# A minibinder at the surface of a JAB domain

The target was a bacterial JAB domain-containing protein, and the binder a helical miniprotein of 88 residues.

Target sequence: MTSPMFPAIDTWILPQAAVAASLEEMAIDGRAGNEGIVLWLGRREGRVAEVTHVVRLRGPLVAKAPDLLTVDSVLFADVADLAFELGVRLVGQVHSHGPFAGVRFSRTDHTYGLRVPSYLSAVAPDYALNPDTQAIDFGFHVFEPSTDAAGCYRLLNTDEVRTRILTPADRVVQVLSVGEDPCEP

Starting binder: MKKKILEKLYKKLKKKFPEDEEVLKKAEEIYKADEKAAERFDLPLKTLLISFYVSLMNNGKDLKKNPEKRKIVEKIIDEFLKEVEKLE

Folding the sequences together gives this model.
Amino acid sequence: MTSPMFPAIDTWILPQAAVAASLEEMAIDGRAGNEGIVLWLGRREGRVAEVTHVVRLRGPLVAKAPDLLTVDSVLFADVADLAFELGVRLVGQVHSHGPFAGVRFSRTDHTYGLRVPSYLSAVAPDYALNPDTQAIDFGFHVFEPSTDAAGCYRLLNTDEVRTRILTPADRVVQVLSVGEDPCEP
Amino acid sequence: MKKKILEKLYKKLKKKFPEDEEVLKKAEEIYKADEKAAERFDLPLKTLLISFYVSLMNNGKDLKKNPEKRKIVEKIIDEFLKEVEKLE
């Protein structure tokens, strides 16, 4: 008999609109030769998590470089405030890697990734510059806690992505921006 | 308990660098932000300590200018990370 400390997520609903919005945002940074990132907010029902909001991170508290991303705790807390107001939770994220880096977590990604059970953390290829990129092209990693180890991120194989990451075409997502950016409309 | 440990980290930095107003102001903003995020997203303590480290190193302007102070902060945060791993 299992006595789980935290119920695991079996399935994520990641609408095509969320994938497209995520790629569009990260491509801005990719055109500058840098990694980009968005956060995914949504709701959980039992063992299913649904992404309902894509969060664009703007302003000086997110640092973007060719091989590094950092998000200041203050900016992250602003996302947390917004999520609370909307009645949603943090589901996951996607960040991009440059050409030739592939879609597996680097050592840095493993070290600095959020260690939240069932957190879905994806890597998009090619600085997100190819608009035809599909969810199946991402490297989806899931944080798996362990009772006898610290836990780790595990890369889902192709069959797992096909069965556990559902990408409906007909769901609407909300795109939000967090952070100060006086130069953006 | 997470709140208590983050406050303890801030207090240790304050004792080590009492004259560094900019660094301490940033550190205070960061630990309070971490407390909020922990409450709202149920973030584990190790994640909060790593986020504190990264945020302070990137956005503590006077700290960026001083490699010896950066090493001291890194050591303090590493000590907290080691203690958290013992508790887990």

The target's site included a helical stretch bearing S73, the nonpolar V74, F76, A77 and A80, and the acidic D78 and D81. Nearby lay T70, D72 and strand residues such as L90, along with Y112 and a loop containing R115. The binder faced this surface with its second and third helices and the loop between them.

All structures were predicted and all outcomes come from a computed interface score, with no experiment to confirm them. Each candidate was made from, and compared with, the best design so far, called the incumbent. Changes always refer to binder residues.

## 1. E29->T and N59->Y

E29, in binder helix 2, grazed target V74, while N59, in helix 3, hydrogen-bonded to target D72. The candidate ranked far lower. Y59 reached target L61, T70 and D72, but binder F41 lost target V79 and binder L43 lost target F76. The new contacts may have come at the expense of fit elsewhere, though neither change was tested alone.

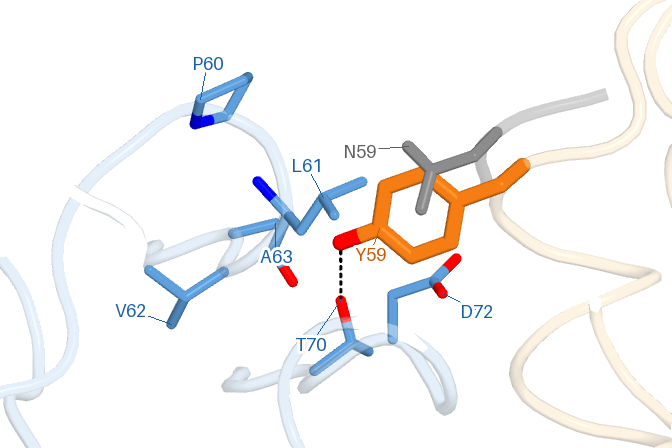
N59->Y near target L61, T70 and D72, with the old side chain gray, the new one orange and target residues blue. Here and below, any dashes link polar atoms that lie close in one sampled model; the description keeps to bonds found in a majority of the models.

## 2. E29->M, L43->R and S55->L

Besides the peripheral E29, these changes replaced loop residue L43, which lay against target F76, and S55 in helix 3, which hydrogen-bonded to target S73. The result was far inferior by the score, and the model could not place the binder with confidence. Leucine cannot make serine's side-chain hydrogen bonds, and arginine suits a nonpolar patch poorly, so either could have contributed.

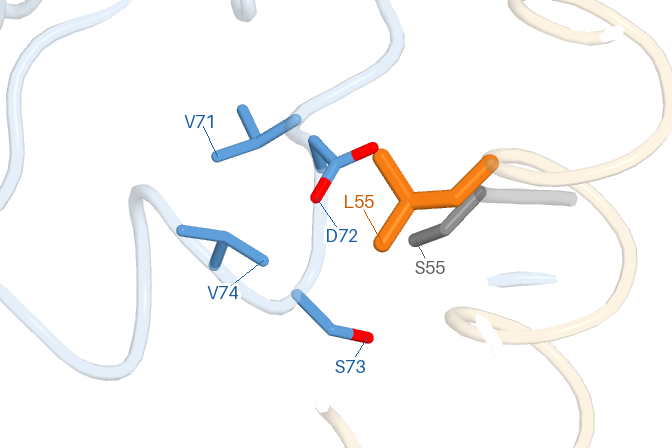
S55->L near target D72 and S73, with the variant laid onto the earlier design's pose.

## 3. E29->Q

E29 had only its marginal contact with target V74. Removing its charge was predicted to be harmless but no help, and the incumbent stayed. Q29 remained just as peripheral, suggesting that the charge mattered little.

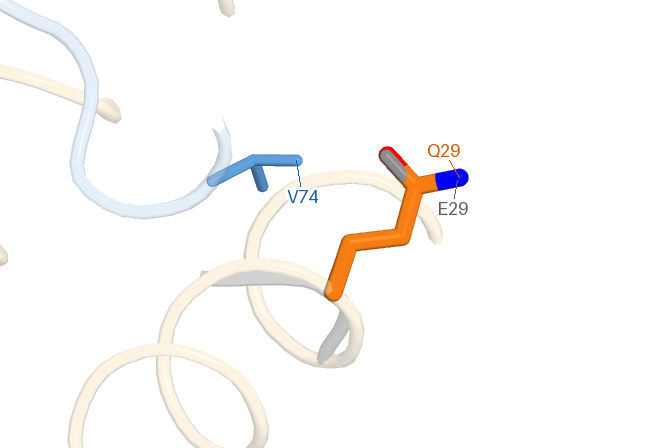
E29->Q beside target V74.

## 4. K36->R

K36, in helix 2, rested on target A77 and formed a salt bridge with target D81. The candidate ranked higher and became the incumbent. R36 kept both partners and added a salt bridge to target D78. Arginine's broad guanidinium group probably spanned the two carboxylates better than lysine's single amine could.

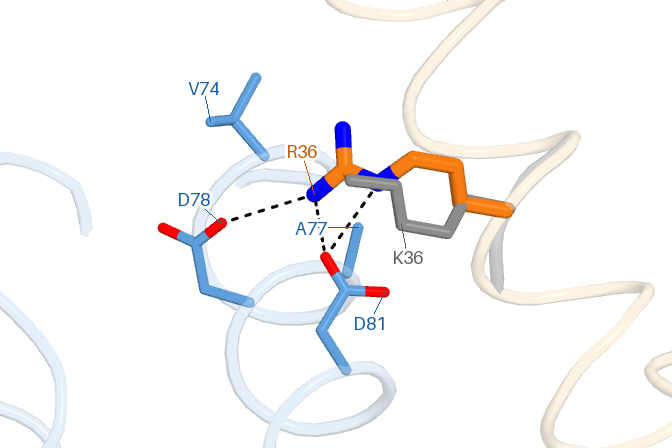
K36->R among target A77, D78 and D81.

## 5. A37->Y and R40->K

In helix 2, A37 sat against target F76 and A77, and R40 lay across target A80 and F84 while pairing with D81. By the model, this candidate was far less likely to bind. The binder shifted, leaving Y37 against target A150 and K40 without a steady partner. Tyrosine may have been too bulky, or lysine a poor substitute for arginine's reach.

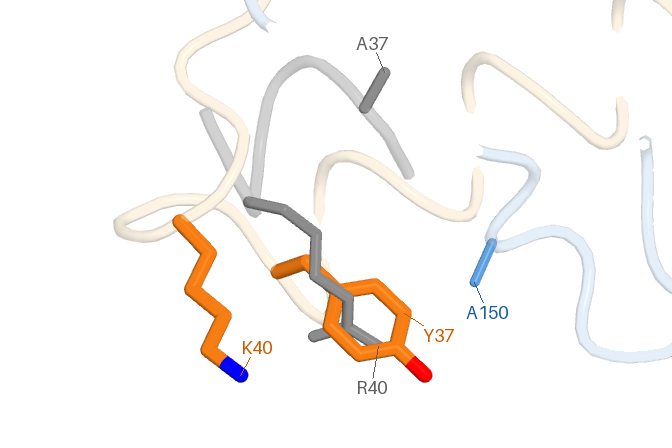
A37->Y and R40->K with target A150, the old binder laid onto the new pose.

## 6. A37->L, K46->E and N59->F

A37 touched target F76 and A77, K46 in helix 3 sat close to the like-charged target R115, and N59 bonded to target D72. The combination was superior by the score, and all three changes were carried forward.

L37 added contact with target S73, E46 formed a salt bridge with R115, and F59 spread over target L61, V62, A63, T70 and D72. Fuller packing and relief of repulsion were both plausible causes, but the credit could not be divided. Since Y59 had appeared in a poor candidate, a ring here was no guarantee.

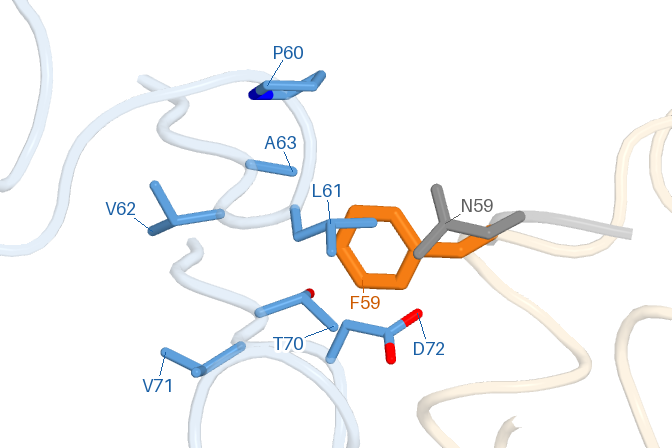
N59->F beside target L61, V62, A63, T70 and D72.

## 7. V54->I

V54, in helix 3, leaned on target Y112. The ranking hardly moved, so valine stayed. I54 touched target T70 as well as Y112, but the extra contact apparently added little.

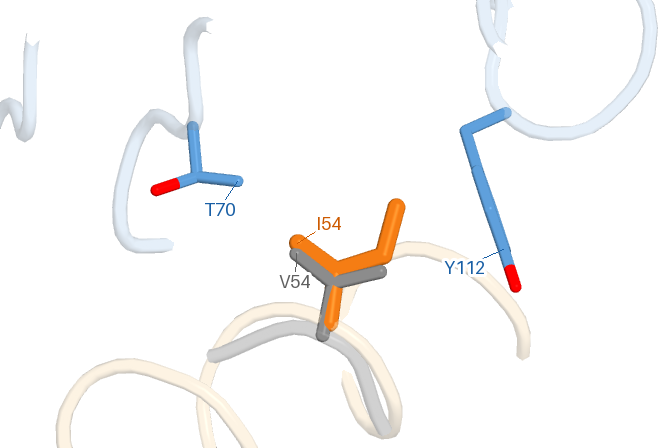
V54->I near target T70 and Y112.

## 8. R36->Q, F41->Y and I50->T

R36 bridged target D78 and D81. F41, at the end of helix 2, nestled among target F76, V79, A80, A83 and L90, and I50 in helix 3 met target Y112. Together the changes were expected to reduce affinity greatly.

Q36 offered hydrogen bonds in place of salt bridges, T50 still touched Y112, and Y41 moved toward target R89, L90 and V116. Lost charge pairing and a hydroxyl ill-suited to the nonpolar pocket were both reasonable explanations.

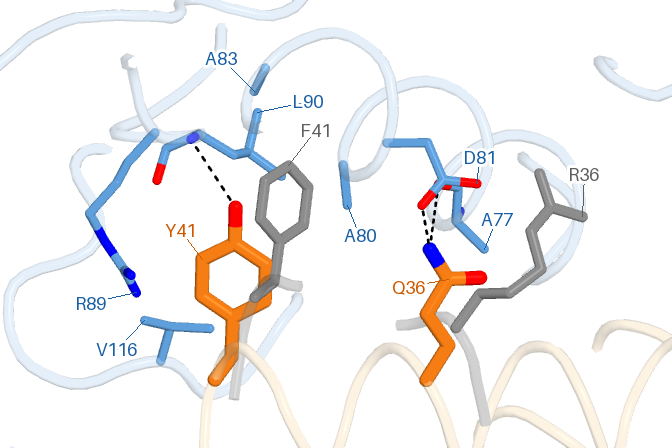
F41->Y and R36->Q near target A77, D81, R89, L90 and V116.

## 9. I30->Y and N58->Q

I30, in helix 2, brushed target S73, and N58, in helix 3, rested on target T70. This pair was predicted to be very harmful. Y30 hydrogen-bonded to target D72, but binder K26 lost its salt bridge to that residue, and Q58 scarcely reached T70. The tyrosine may have crowded out existing partners of D72.

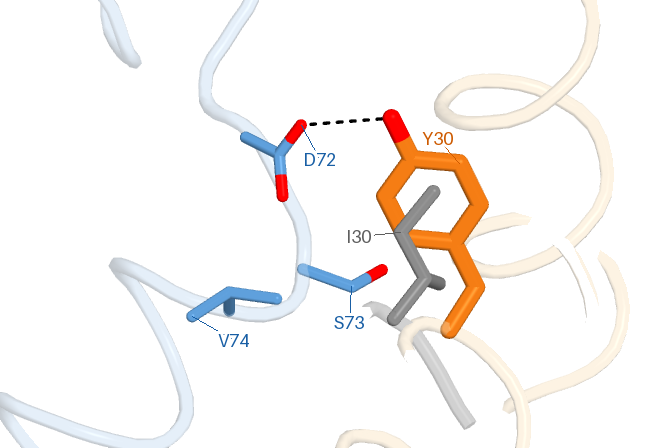
I30->Y near target D72, S73 and V74.

## 10. E46->Q

E46 formed a salt bridge with target R115. The candidate was about level by the score, and glutamate was retained. Q46 lay against R115 and hydrogen-bonded to it, suggesting that a neutral polar partner was sufficient.

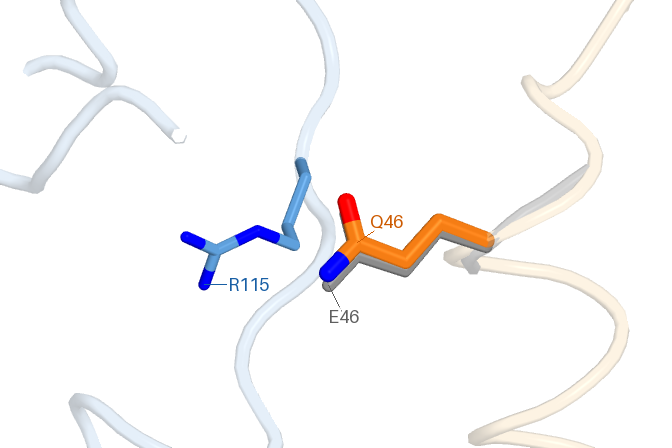
E46->Q beside target R115.

## 11. R36->F, F41->Y and N58->Y

R36 paired with target D78 and D81, F41 filled the nonpolar pocket, and N58 touched target T70. The candidate ranked far below the incumbent. It adopted a different pose, with F36 lacking a steady partner, Y41 on target A150 and Y58 against target R44 and R89. As in candidate 8, giving up R36 and F41 together may have removed important anchors.

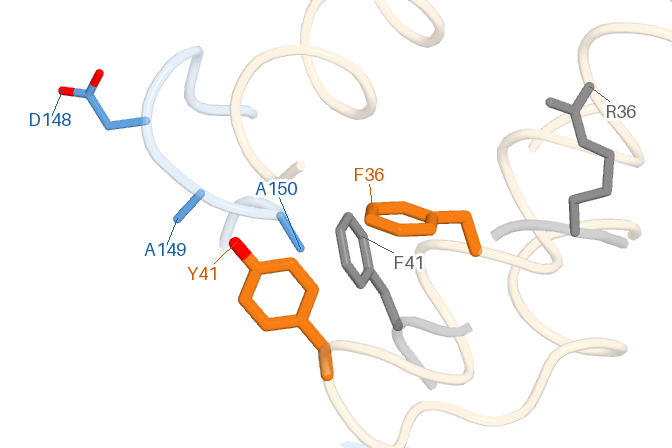
F41->Y and R36->F with target D148, A149 and A150, the old binder laid onto the new pose.

## 12. D34->Q and F59->N

D34, in helix 2, hydrogen-bonded to target S73, and F59 covered the patch around target L61. The model judged this candidate less likely to bind. Q34 preserved the bond to S73, whereas N59 kept only a hydrogen bond to target D72. The lost aromatic packing was the likelier cause, although it was not isolated.

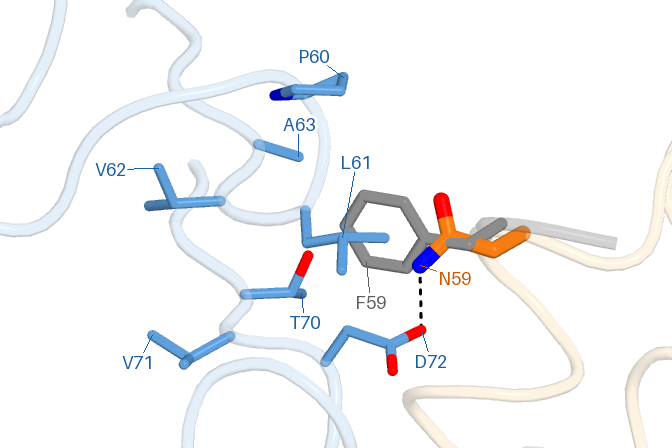
F59->N near target L61, V62, A63, T70 and D72.

## 13. R40->Q and V54->A

R40 engaged target A80, D81 and F84, while V54 touched target Y112. A large reduction in affinity was predicted. A54 still met Y112, but Q40 retained only A80, and the binder shifted, drawing its F41 away from target F76, A80 and A83. R40 may have helped hold its neighbor in the pocket, though the smaller residue at 54 could also have mattered.

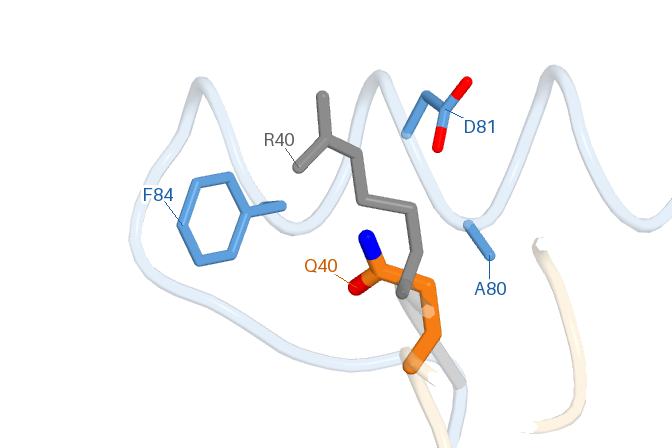
R40->Q beside target A80, D81 and F84.

## 14. T47->L and F59->N

T47, in helix 3, touched target L114 and hydrogen-bonded to the backbone of target R115, and F59 lay on the L61 patch. The outcome was far inferior by the score. L47 merely rested on R115, N59 again bonded only to target D72, and binder F41 lost part of its pocket. The drop exceeded that of candidate 12, hinting that threonine's hydrogen bond helped position the binder.

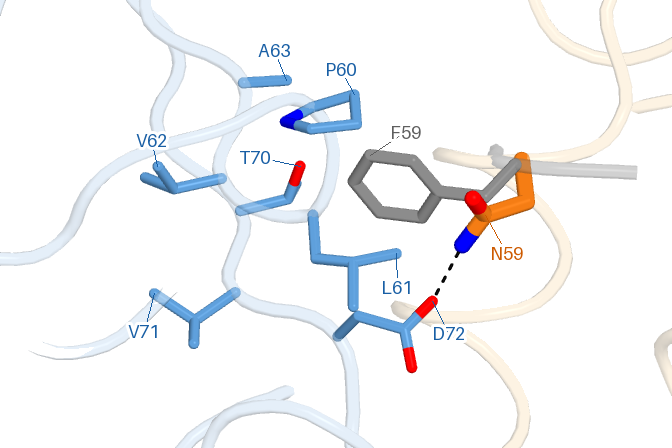
F59->N beside target L61, A63, T70 and D72.

## 15. K26->S, L43->A and P44->E

K26, in helix 2, paired with target D72. In the binder's loop, L43 grazed target F76 and V116, and P44 grazed target R115 and V116. The candidate ranked much lower. S26 and A43 had no steady partners, E44 just reached target P145, and binder F41 slipped off target F76, A80 and A83. Besides the lost salt bridge, a more flexible loop may have loosened F41.

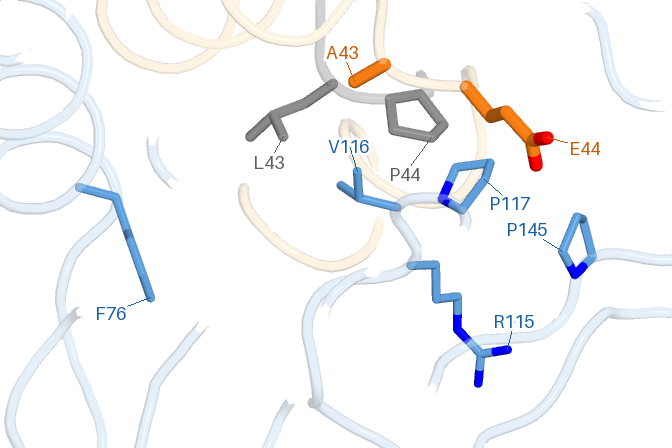
P44->E and L43->A near target F76, R115, V116 and P145.

## 16. V54->L and L63->V

V54 lay against target Y112, whereas L63, in binder helix 4, had no lasting contact with the target. The pair was expected to enhance affinity, and the candidate became the incumbent. L54 still touched Y112 and V63 stayed clear of the target, so the contacts did not explain the gain. A better fit on the tyrosine or altered packing within the binder was possible.

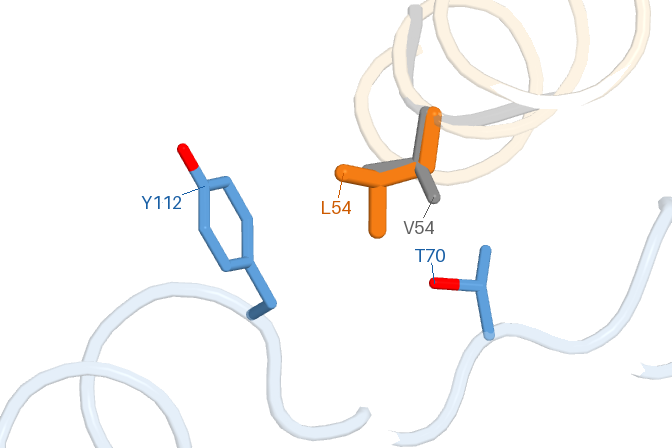
V54->L near target T70 and Y112.

## 17. L37->V

L37 packed against target S73, F76 and A77. Shortening it was predicted to be strongly harmful. V37 lost S73, and farther off, binder E46 parted from target R115. Leucine's reach probably helped seat the binder, and valine's branching close to the backbone also suits a helix less well.

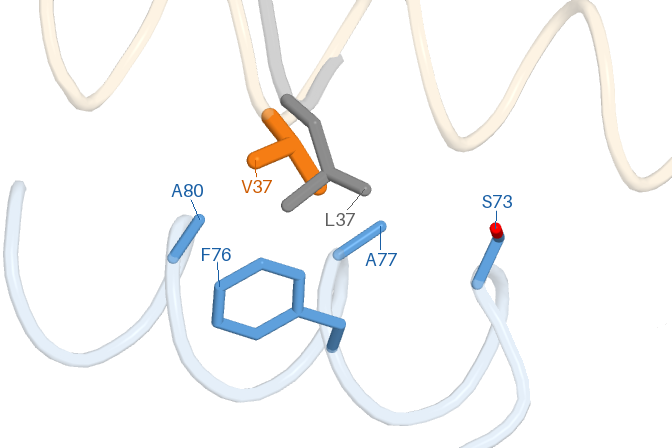
L37->V among target S73, F76, A77 and A80.

## 18. E21->P

E21, in helix 2, made no steady contact with the target. This candidate was far less likely to bind, by the model. P21 made none either, yet binder N58 lost target T70 and binder F59 lost target L61 and V62. Proline lacks a backbone amide hydrogen and may have distorted the helix, disturbing the interface from a distance.

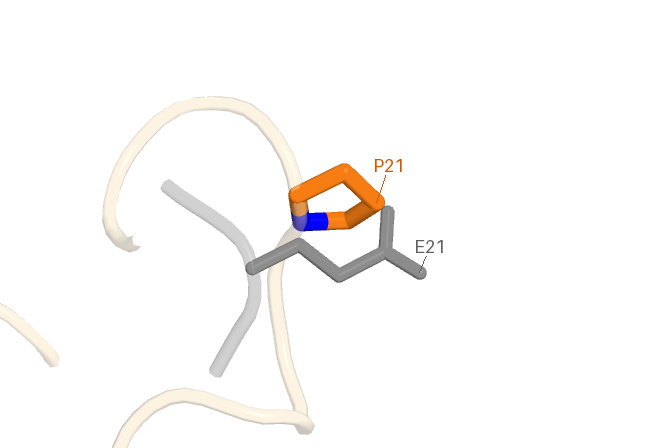
E21->P, with no target residue close enough to be drawn.

## The resulting design

Candidate 16 was the best overall and ranked far above the start. It carried K36->R, A37->L, K46->E, V54->L, N59->F and L63->V, and its interface was predicted with confidence.

Final binder: MKKKILEKLYKKLKKKFPEDEEVLKKAEEIYKADERLAERFDLPLETLLISFYLSLMNFGKDVKKNPEKRKIVEKIIDEFLKEVEKLE

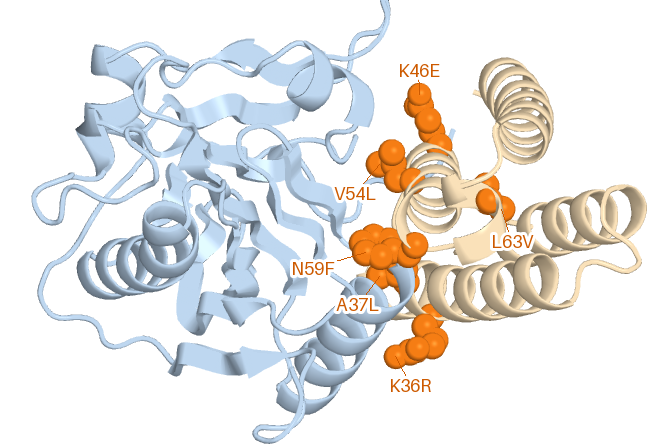
The final complex, with the target pale blue, the binder pale orange and side chains that differ from the start as orange spheres.

## What the predictions favored

The predictions favored a nonpolar center, with binder L37 on target F76 and A77 and binder F41 in the pocket reaching target L90. Arginines at 36 and 40 suited the target's acidic D78 and D81. Phenylalanine at 59 covered the target's L61 patch, and aliphatic residues at 50 and 54 met target Y112.

Polar contacts completed the preferred arrangement: binder D34, S51 and S55 bonded to target S73, binder K26 paired with target D72, and binder T47 held the backbone of target R115. Facing that arginine, glutamate and glutamine served about equally at binder position 46.

The clearest things to avoid were valine at 37 and proline at 21, each harmful alone in the model. Tyrosine at 37 or 41, and replacements for R40, T47 or S55, appeared only in poorly ranked combinations and so warranted more tentative caution. New contacts were seldom favored when established ones, especially those of binder F41, were lost along the way.